The target is a ChsH2 C-terminal OB-fold domain-containing protein from Micrococcales, possibly a single domain of it. Its binding site is made mostly of strands and adjoining loops.

Target sequence: MAIFPIVSDPATAEFLSAAERGVFLIVRDRHTGEFHDPTTDVTLDPENLEYVEASGAGTVVSWSIAHGRNADGTPKETAIGIVQLAEGPWWRCELLGAEPGENLTGRSVYADFIKTGPDATHSTEPSRESCRLFVGGVVG

The binder is a 112-residue nanobody that starts as: EVQLVESGGGLVQAGGSLRLSCVASGIDVEKNVLAWYRQPPGNERDWVATIFEDITRYADSVKGRFTVSRDNAKNTLYLQMNSLEPEDTATYYCWDFENNIWGQGTLVTVSS

Computed backbone of the complex, before any changes:
């Protein structure tokens, strides 16, 4: 399950625009150097808050399996996780690429953006964001 | 012990090219999430590029000009920098996410 921010927020619009270019925006306080997640409204403190580009690297903090069904009626399992980004903030996203039955806690992931509607001439759907679990797993 | 050693920095004219190297020990560059960052003089350290397996991502400011790659046999990460601009002037660092280890950095100066 991908998380879709509500579109009318300026911070959400900026994040989605960058995601269309494959860029993961986060917010940095340039005074303290601290990072904040993409939903942070930089207009509340524009002298100190700025958008910056994140590495896309992160570690799974917690995760669960959502159980549902595909359109053809077959079972569907979706891994949903909270990831701590390398820059510090936590981010909720779908976790892809995991092996069945694998414990995902502590695994390295990197951000990848999956566009909805690969036929752009017919797409009116919002962009989707998802994280992918990195092969190679947790460092000890 | 994990160590990363950058090299290849120097002075270059705008429009020129450089290739940075990051020689790793104590890790396998093939398996880890690795990145390049840069710190312009007097500024914060900014993300440049990430490589994991065959997947690469780039900051907007460097897309189409910079290429990250690796040579698994030499356990070395590379950053090929083309069409350099004065705003690319910075100390460039390689970074291993899994161990949170940085190299010492290599200075790139782009003159106009």

Numbering runs sequentially along each chain rather than by an antibody scheme, and residues belong to the binder unless marked as the target's. Every structure and effect on binding here comes from computation, not experiment. Each trial mutates the reference, meaning the best design so far.

## Trial 1: R57L

Is R57L, in CDR2, a gain-of-affinity mutation?

Prediction: No, it reduces affinity. R57 rests against target F113 in the starting design. With leucine the complex has no reliable pose, so new contacts are unknown, but a hydrophobic side chain is apparently not enough. The starting design stays the reference.

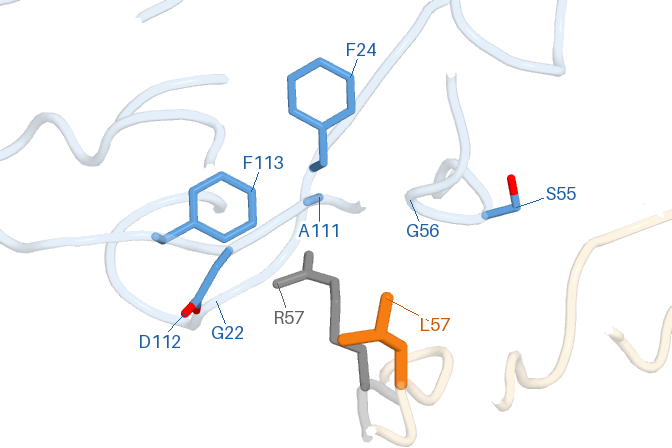
R57L near target S55 and F113, with the old side chain gray, the new one orange and target residues blue. In every panel, a dashed line is a polar contact in that particular model; the text counts only contacts that most of the models share.

## Trial 2: R57N

Could R57N give the binder a tighter hold on the target?

Prediction: No, a much looser hold. Again no dependable pose emerges. Asparagine is polar but short and uncharged, so arginine's reach toward target F113, or its charge, may matter. R57 stays.

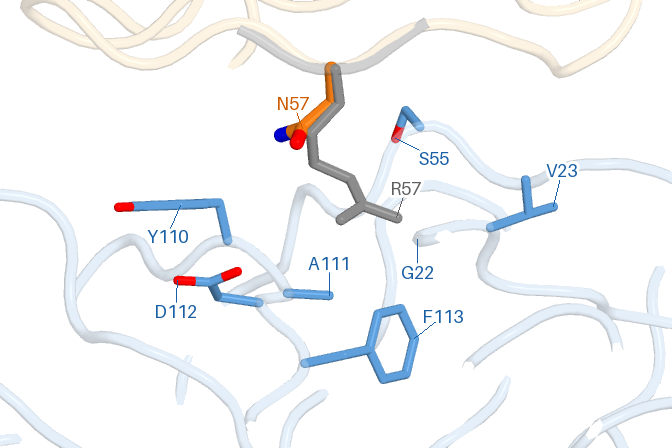
R57N, laid onto the earlier design's pose, near target G22, S55 and F113.

## Trial 3: K31L

Relative to the reference, is the K31L variant a tighter or a looser binder?

Prediction: Neither; affinity roughly matches the reference. Neither lysine nor leucine at this CDR1 position makes lasting contact with the target, which probably explains why removing the charge matters little. The mutation is not kept.

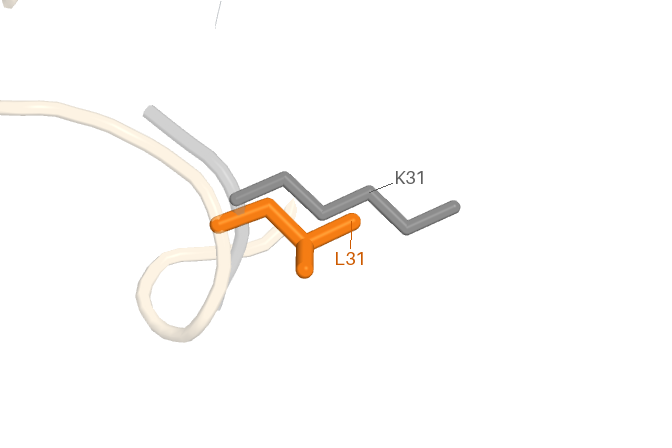
K31L, with no target residue close enough to be drawn.

## Trial 4: N32D and I55H

Do N32D and I55H together raise, lower or preserve binding?

Prediction: They raise it. Position 32, in CDR1, has no steady partner before or after. In CDR2, histidine lies against target Y110 as isoleucine does, while R57 loses its contact with target F113. A polar ring may suit the tyrosine better, but neither mutation is tested alone. Both enter the reference.

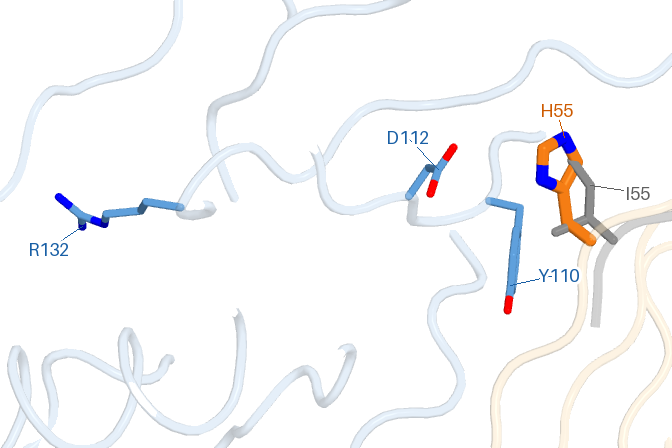
I55H beside target Y110, D112 and R132.

## Trial 5: T50I and T56M

Does the variant with T50I and T56M, both in CDR2, bind more tightly than the reference?

Prediction: No, less tightly. T50 hydrogen-bonds to the backbone of target S55; isoleucine, lacking a hydroxyl, only presses against target S55 and A57. Position 56 stays out of steady contact. H55 gains a hydrogen bond to the backbone of target A111 and contact with target D112, but W95 loses target A57. The missing threonine bond is a plausible cost, and the pair is dropped.

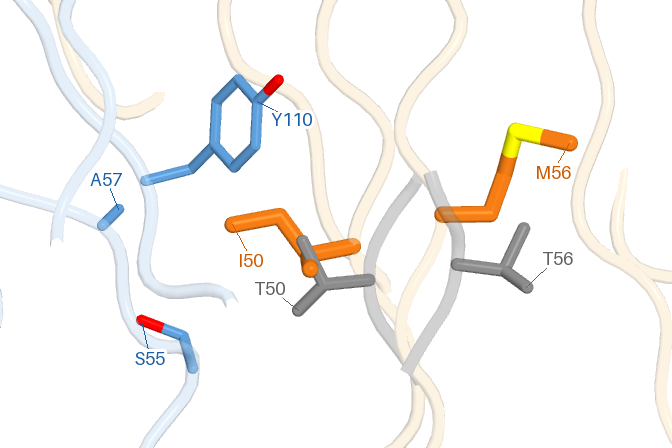
T50I and T56M with target S55, A57 and Y110.

## Trial 6: F52G and W95S

Is F52G with W95S a gain, a loss or neutral for binding?

Prediction: A large loss. F52 in CDR2 leans on target Y110, and W95 in CDR3 covers target A57 and A86. Glycine and serine keep none of these contacts. Removing both rings probably strips away nonpolar packing, though each one's share is unknown. The reference stands.

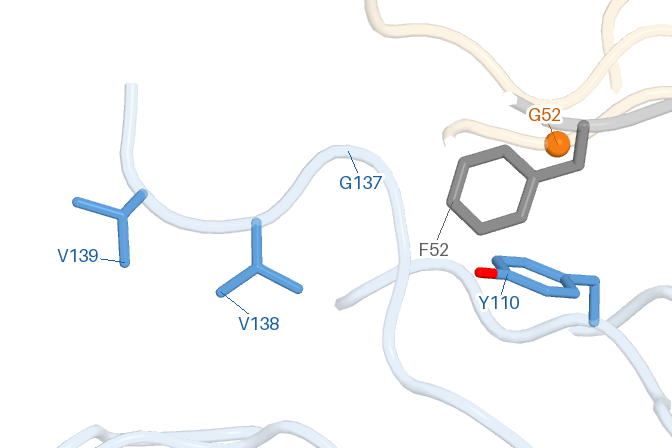
F52G near target Y110, V138 and V139.

## Trial 7: R57S

Is R57S a mutation that improves affinity?

Prediction: No, affinity falls. In the current reference, R57 hydrogen-bonds to the backbone of target A54 and S55, whereas serine only grazes target S55. Leucine, asparagine and serine all fall short, suggesting that this position needs arginine's long, hydrogen-donating side chain. R57 is retained.

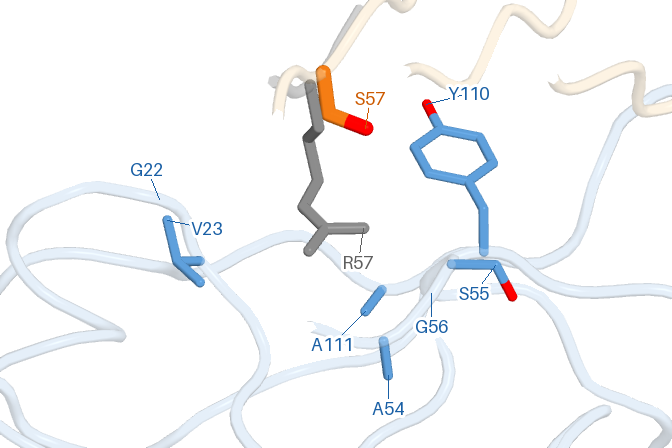
R57S near target G22, A54 and S55.

## Trial 8: T50H and F97H

Could T50H with F97H tighten the binder's hold?

Prediction: No, the hold is far looser. In the reference, T50 bonds to the backbone of target S55, and F97 in CDR3 nestles against target A57, G58, A86 and S108. The variant cannot be placed with confidence. Histidine may be too bulky at 50, too polar at 97, or both. Neither is kept.

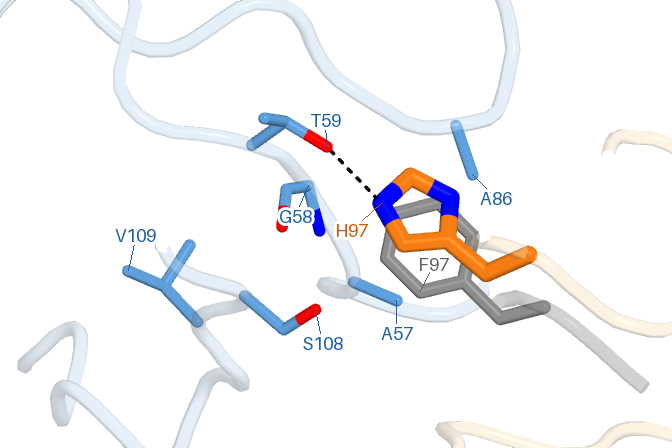
F97H among target A57, G58, A86 and S108.

## Trial 9: V33I, F97L and E98D

Do V33I, F97L and E98D make a tighter or a looser binder than the reference?

Prediction: Looser. In CDR1, V33 just brushes target A57, while isoleucine reaches target S108 and V109. L97 keeps target A57, G58 and A86 but loses target S108, to which D98 hydrogen-bonds in place of E98's packing. In the framework, Y37 gains a hydrogen bond to target E87 and E44 meets target G33. W95, however, loses target A57. Poorer CDR3 packing may outweigh the additions, and all three mutations are dropped.

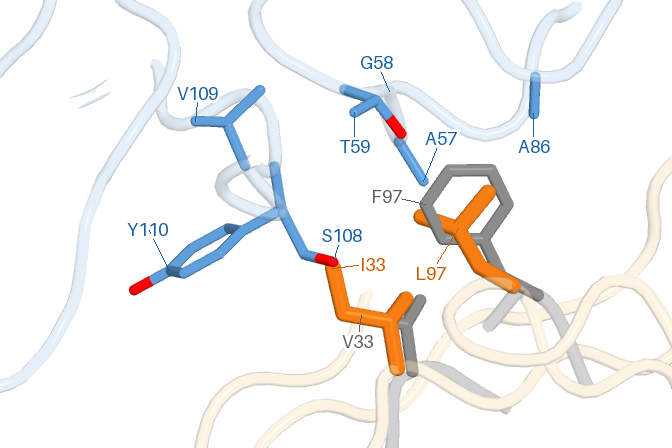
F97L and V33I with target A57, A86, S108 and V109.

## Trial 10: F97I

Does F97I alone raise, lower or preserve binding?

Prediction: It lowers it sharply. Of phenylalanine's partners, isoleucine keeps only target A57. Also lost are T50's bond to target S55, W95's contact with target A57 and framework D60's salt bridge to target R21. Y37 bonds to target E87 and D60 settles against target E53, without making up the difference. The flat ring seems to seat the wider interface in a way a branched chain cannot. F97 stays.

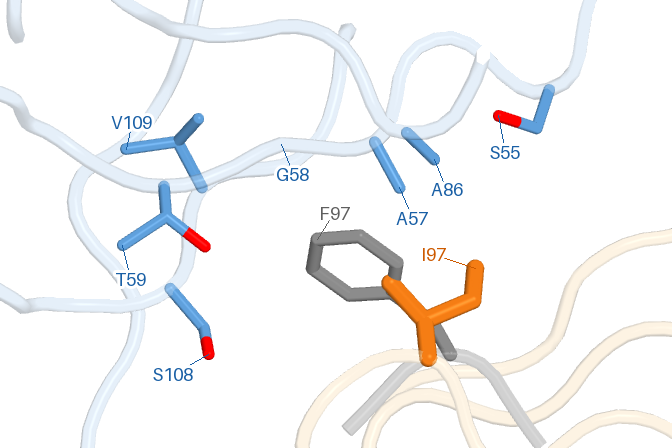
F97I near target S55, A57, G58 and A86.

## Trial 11: A59S

Does the A59S variant bind more tightly than the reference?

Prediction: No, about as tightly. In CDR2, alanine scarcely reaches target E53, while serine hydrogen-bonds to it. The bond may merely replace those that both groups make with water. The reference keeps alanine.

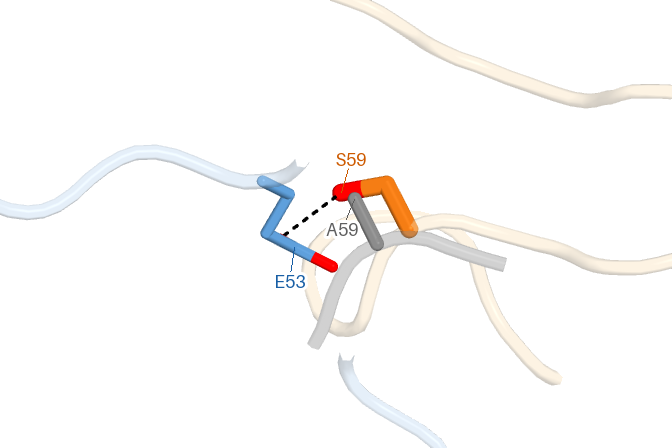
A59S beside target E53.

## Trial 12: F52N and F97I

Does F52N with F97I count as a gain, a loss or neutral?

Prediction: A large loss. The rings facing target Y110 and the patch around target A57 are both gone, and no trustworthy pose remains. F97I is already very costly alone, so the effect of F52N is unclear. Both are discarded.

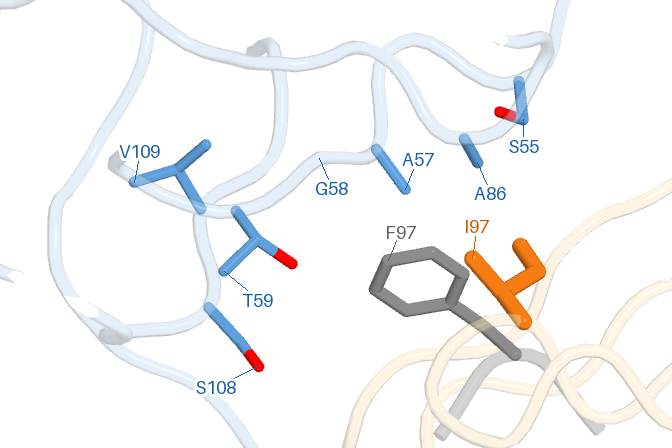
F97I with target A57, G58, A86 and S108.

## Trial 13: V33T

Is V33T a gain-of-affinity mutation?

Prediction: Yes, affinity improves. Valine lightly touches target A57, and threonine, similar in shape, skims both target A57 and S108. A hydroxyl may suit this partly polar spot, but such faint contacts do not explain the gain. V33T joins the reference.

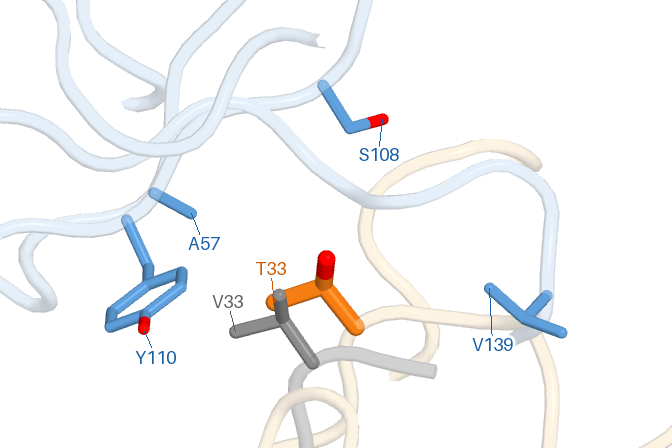
V33T near target A57, S108 and Y110.

## Trial 14: T33K, T50V and F97M

Could T33K, T50V and F97M give the binder a firmer hold?

Prediction: No, a much looser one. The binder adopts a different pose, in which K33 forms a salt bridge with target E53 and a hydrogen bond to the backbone of target A54. V50 touches target S55 without threonine's hydrogen bond. M97 only glances off target S55, A57 and Y110, whereas F97 sits against target A57, G58 and A86. The new charge pair apparently cannot offset the lost interactions, and the reference stands.

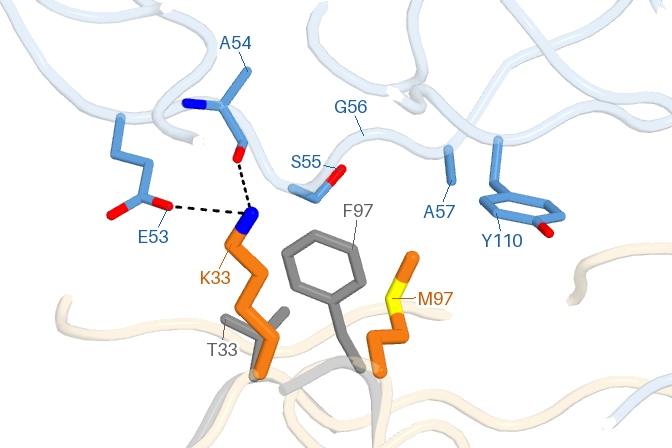
F97M and T33K near target E53, A54 and A57, with the old binder laid onto the new pose.

## Trial 15: E30W and F97I

Compared with the reference, is the variant with E30W and F97I tighter or looser?

Prediction: Looser. Position 30, in CDR1, has no stable contact either way, and I97 keeps only target A86. Y37 gains a bond to target E87 and F52 meets target S108. However, T50 and framework K63 lose their bonds to the backbone of target S55 and R21, respectively, and W95 loses target A57. The resemblance to F97I alone points to that mutation as the likely cause. Neither is kept.

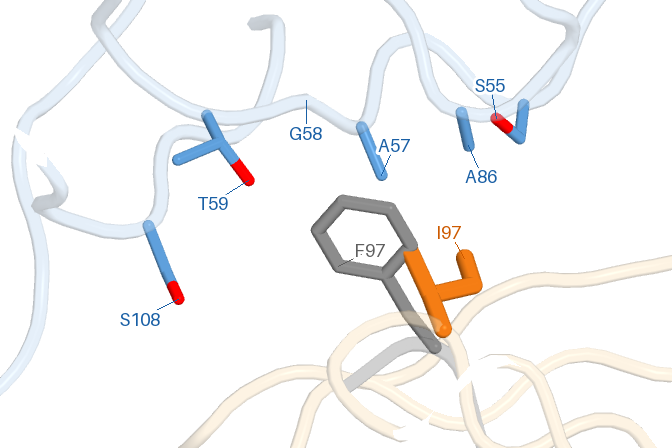
F97I near target S55, A57 and A86.

## Trial 16: V29I, T33I and F52V

Do V29I, T33I and F52V raise, lower or preserve binding?

Prediction: They raise it. Position 29, in CDR1, remains without a steady partner. I33 fits against target A57 and Y110, replacing threonine's faint contacts, while V52 keeps target Y110 and gives up target G136. R57 gains a hydrogen bond to the backbone of target G22, and E98 comes against target S108. A smaller residue at 52 may make room for a larger one at 33, though no mutation is isolated. All three are carried forward.

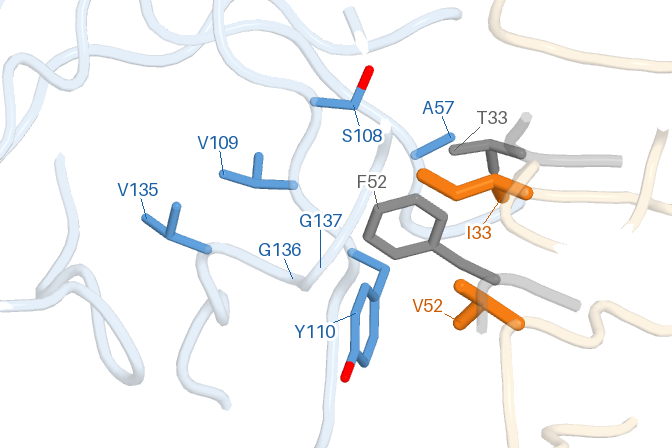
F52V and T33I with target A57, Y110 and G136.

## What does this target want from a binder?

The best design carries V29I, N32D, V33I, F52V and I55H relative to the start, and is predicted to bind far better, with a confidently modelled interface.

Final sequence: EVQLVESGGGLVQAGGSLRLSCVASGIDIEKDILAWYRQPPGNERDWVATIVEDHTRYADSVKGRFTVSRDNAKNTLYLQMNSLEPEDTATYYCWDFENNIWGQGTLVTVSS

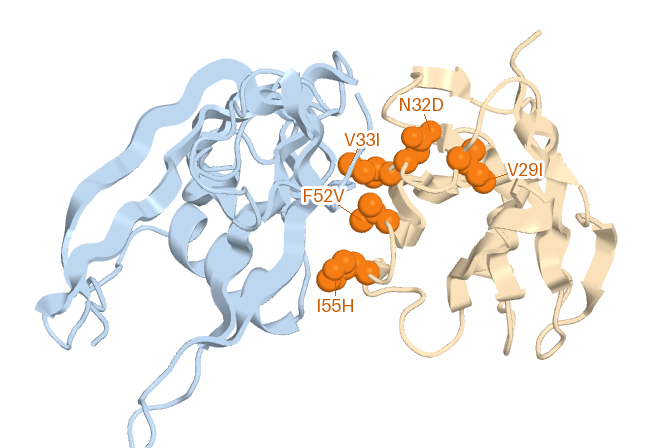
The final complex, with the target pale blue, the binder pale orange and side chains that differ from the start as orange spheres.

The predictions favor aromatic CDR3 residues over the small side chains around target A57 and A86. Every variant replacing F97 fares worse; W95 covers the same patch but is never tested alone. They also favor hydrogen bonds to the target's backbone, from a long arginine at 57 to target G22, A54 and S55, and probably from a compact threonine at 50 to target S55.

Around target Y110, the favored combination is isoleucine at 33, valine at 52 and histidine at 55, which in the final model hydrogen-bonds to target Y110 and D112. The framework adds contacts that no trial mutates: W47 lies along target E53 to S55, and D46 and D60 form salt bridges with target R28 and R21, respectively.

The predictions argue against shortening R57, replacing the ring of F97, and combinations that remove T50's hydroxyl or the hydrophobic side chain at 52. Extra contacts alone, such as a serine hydrogen bond at 59, do not guarantee better predicted binding.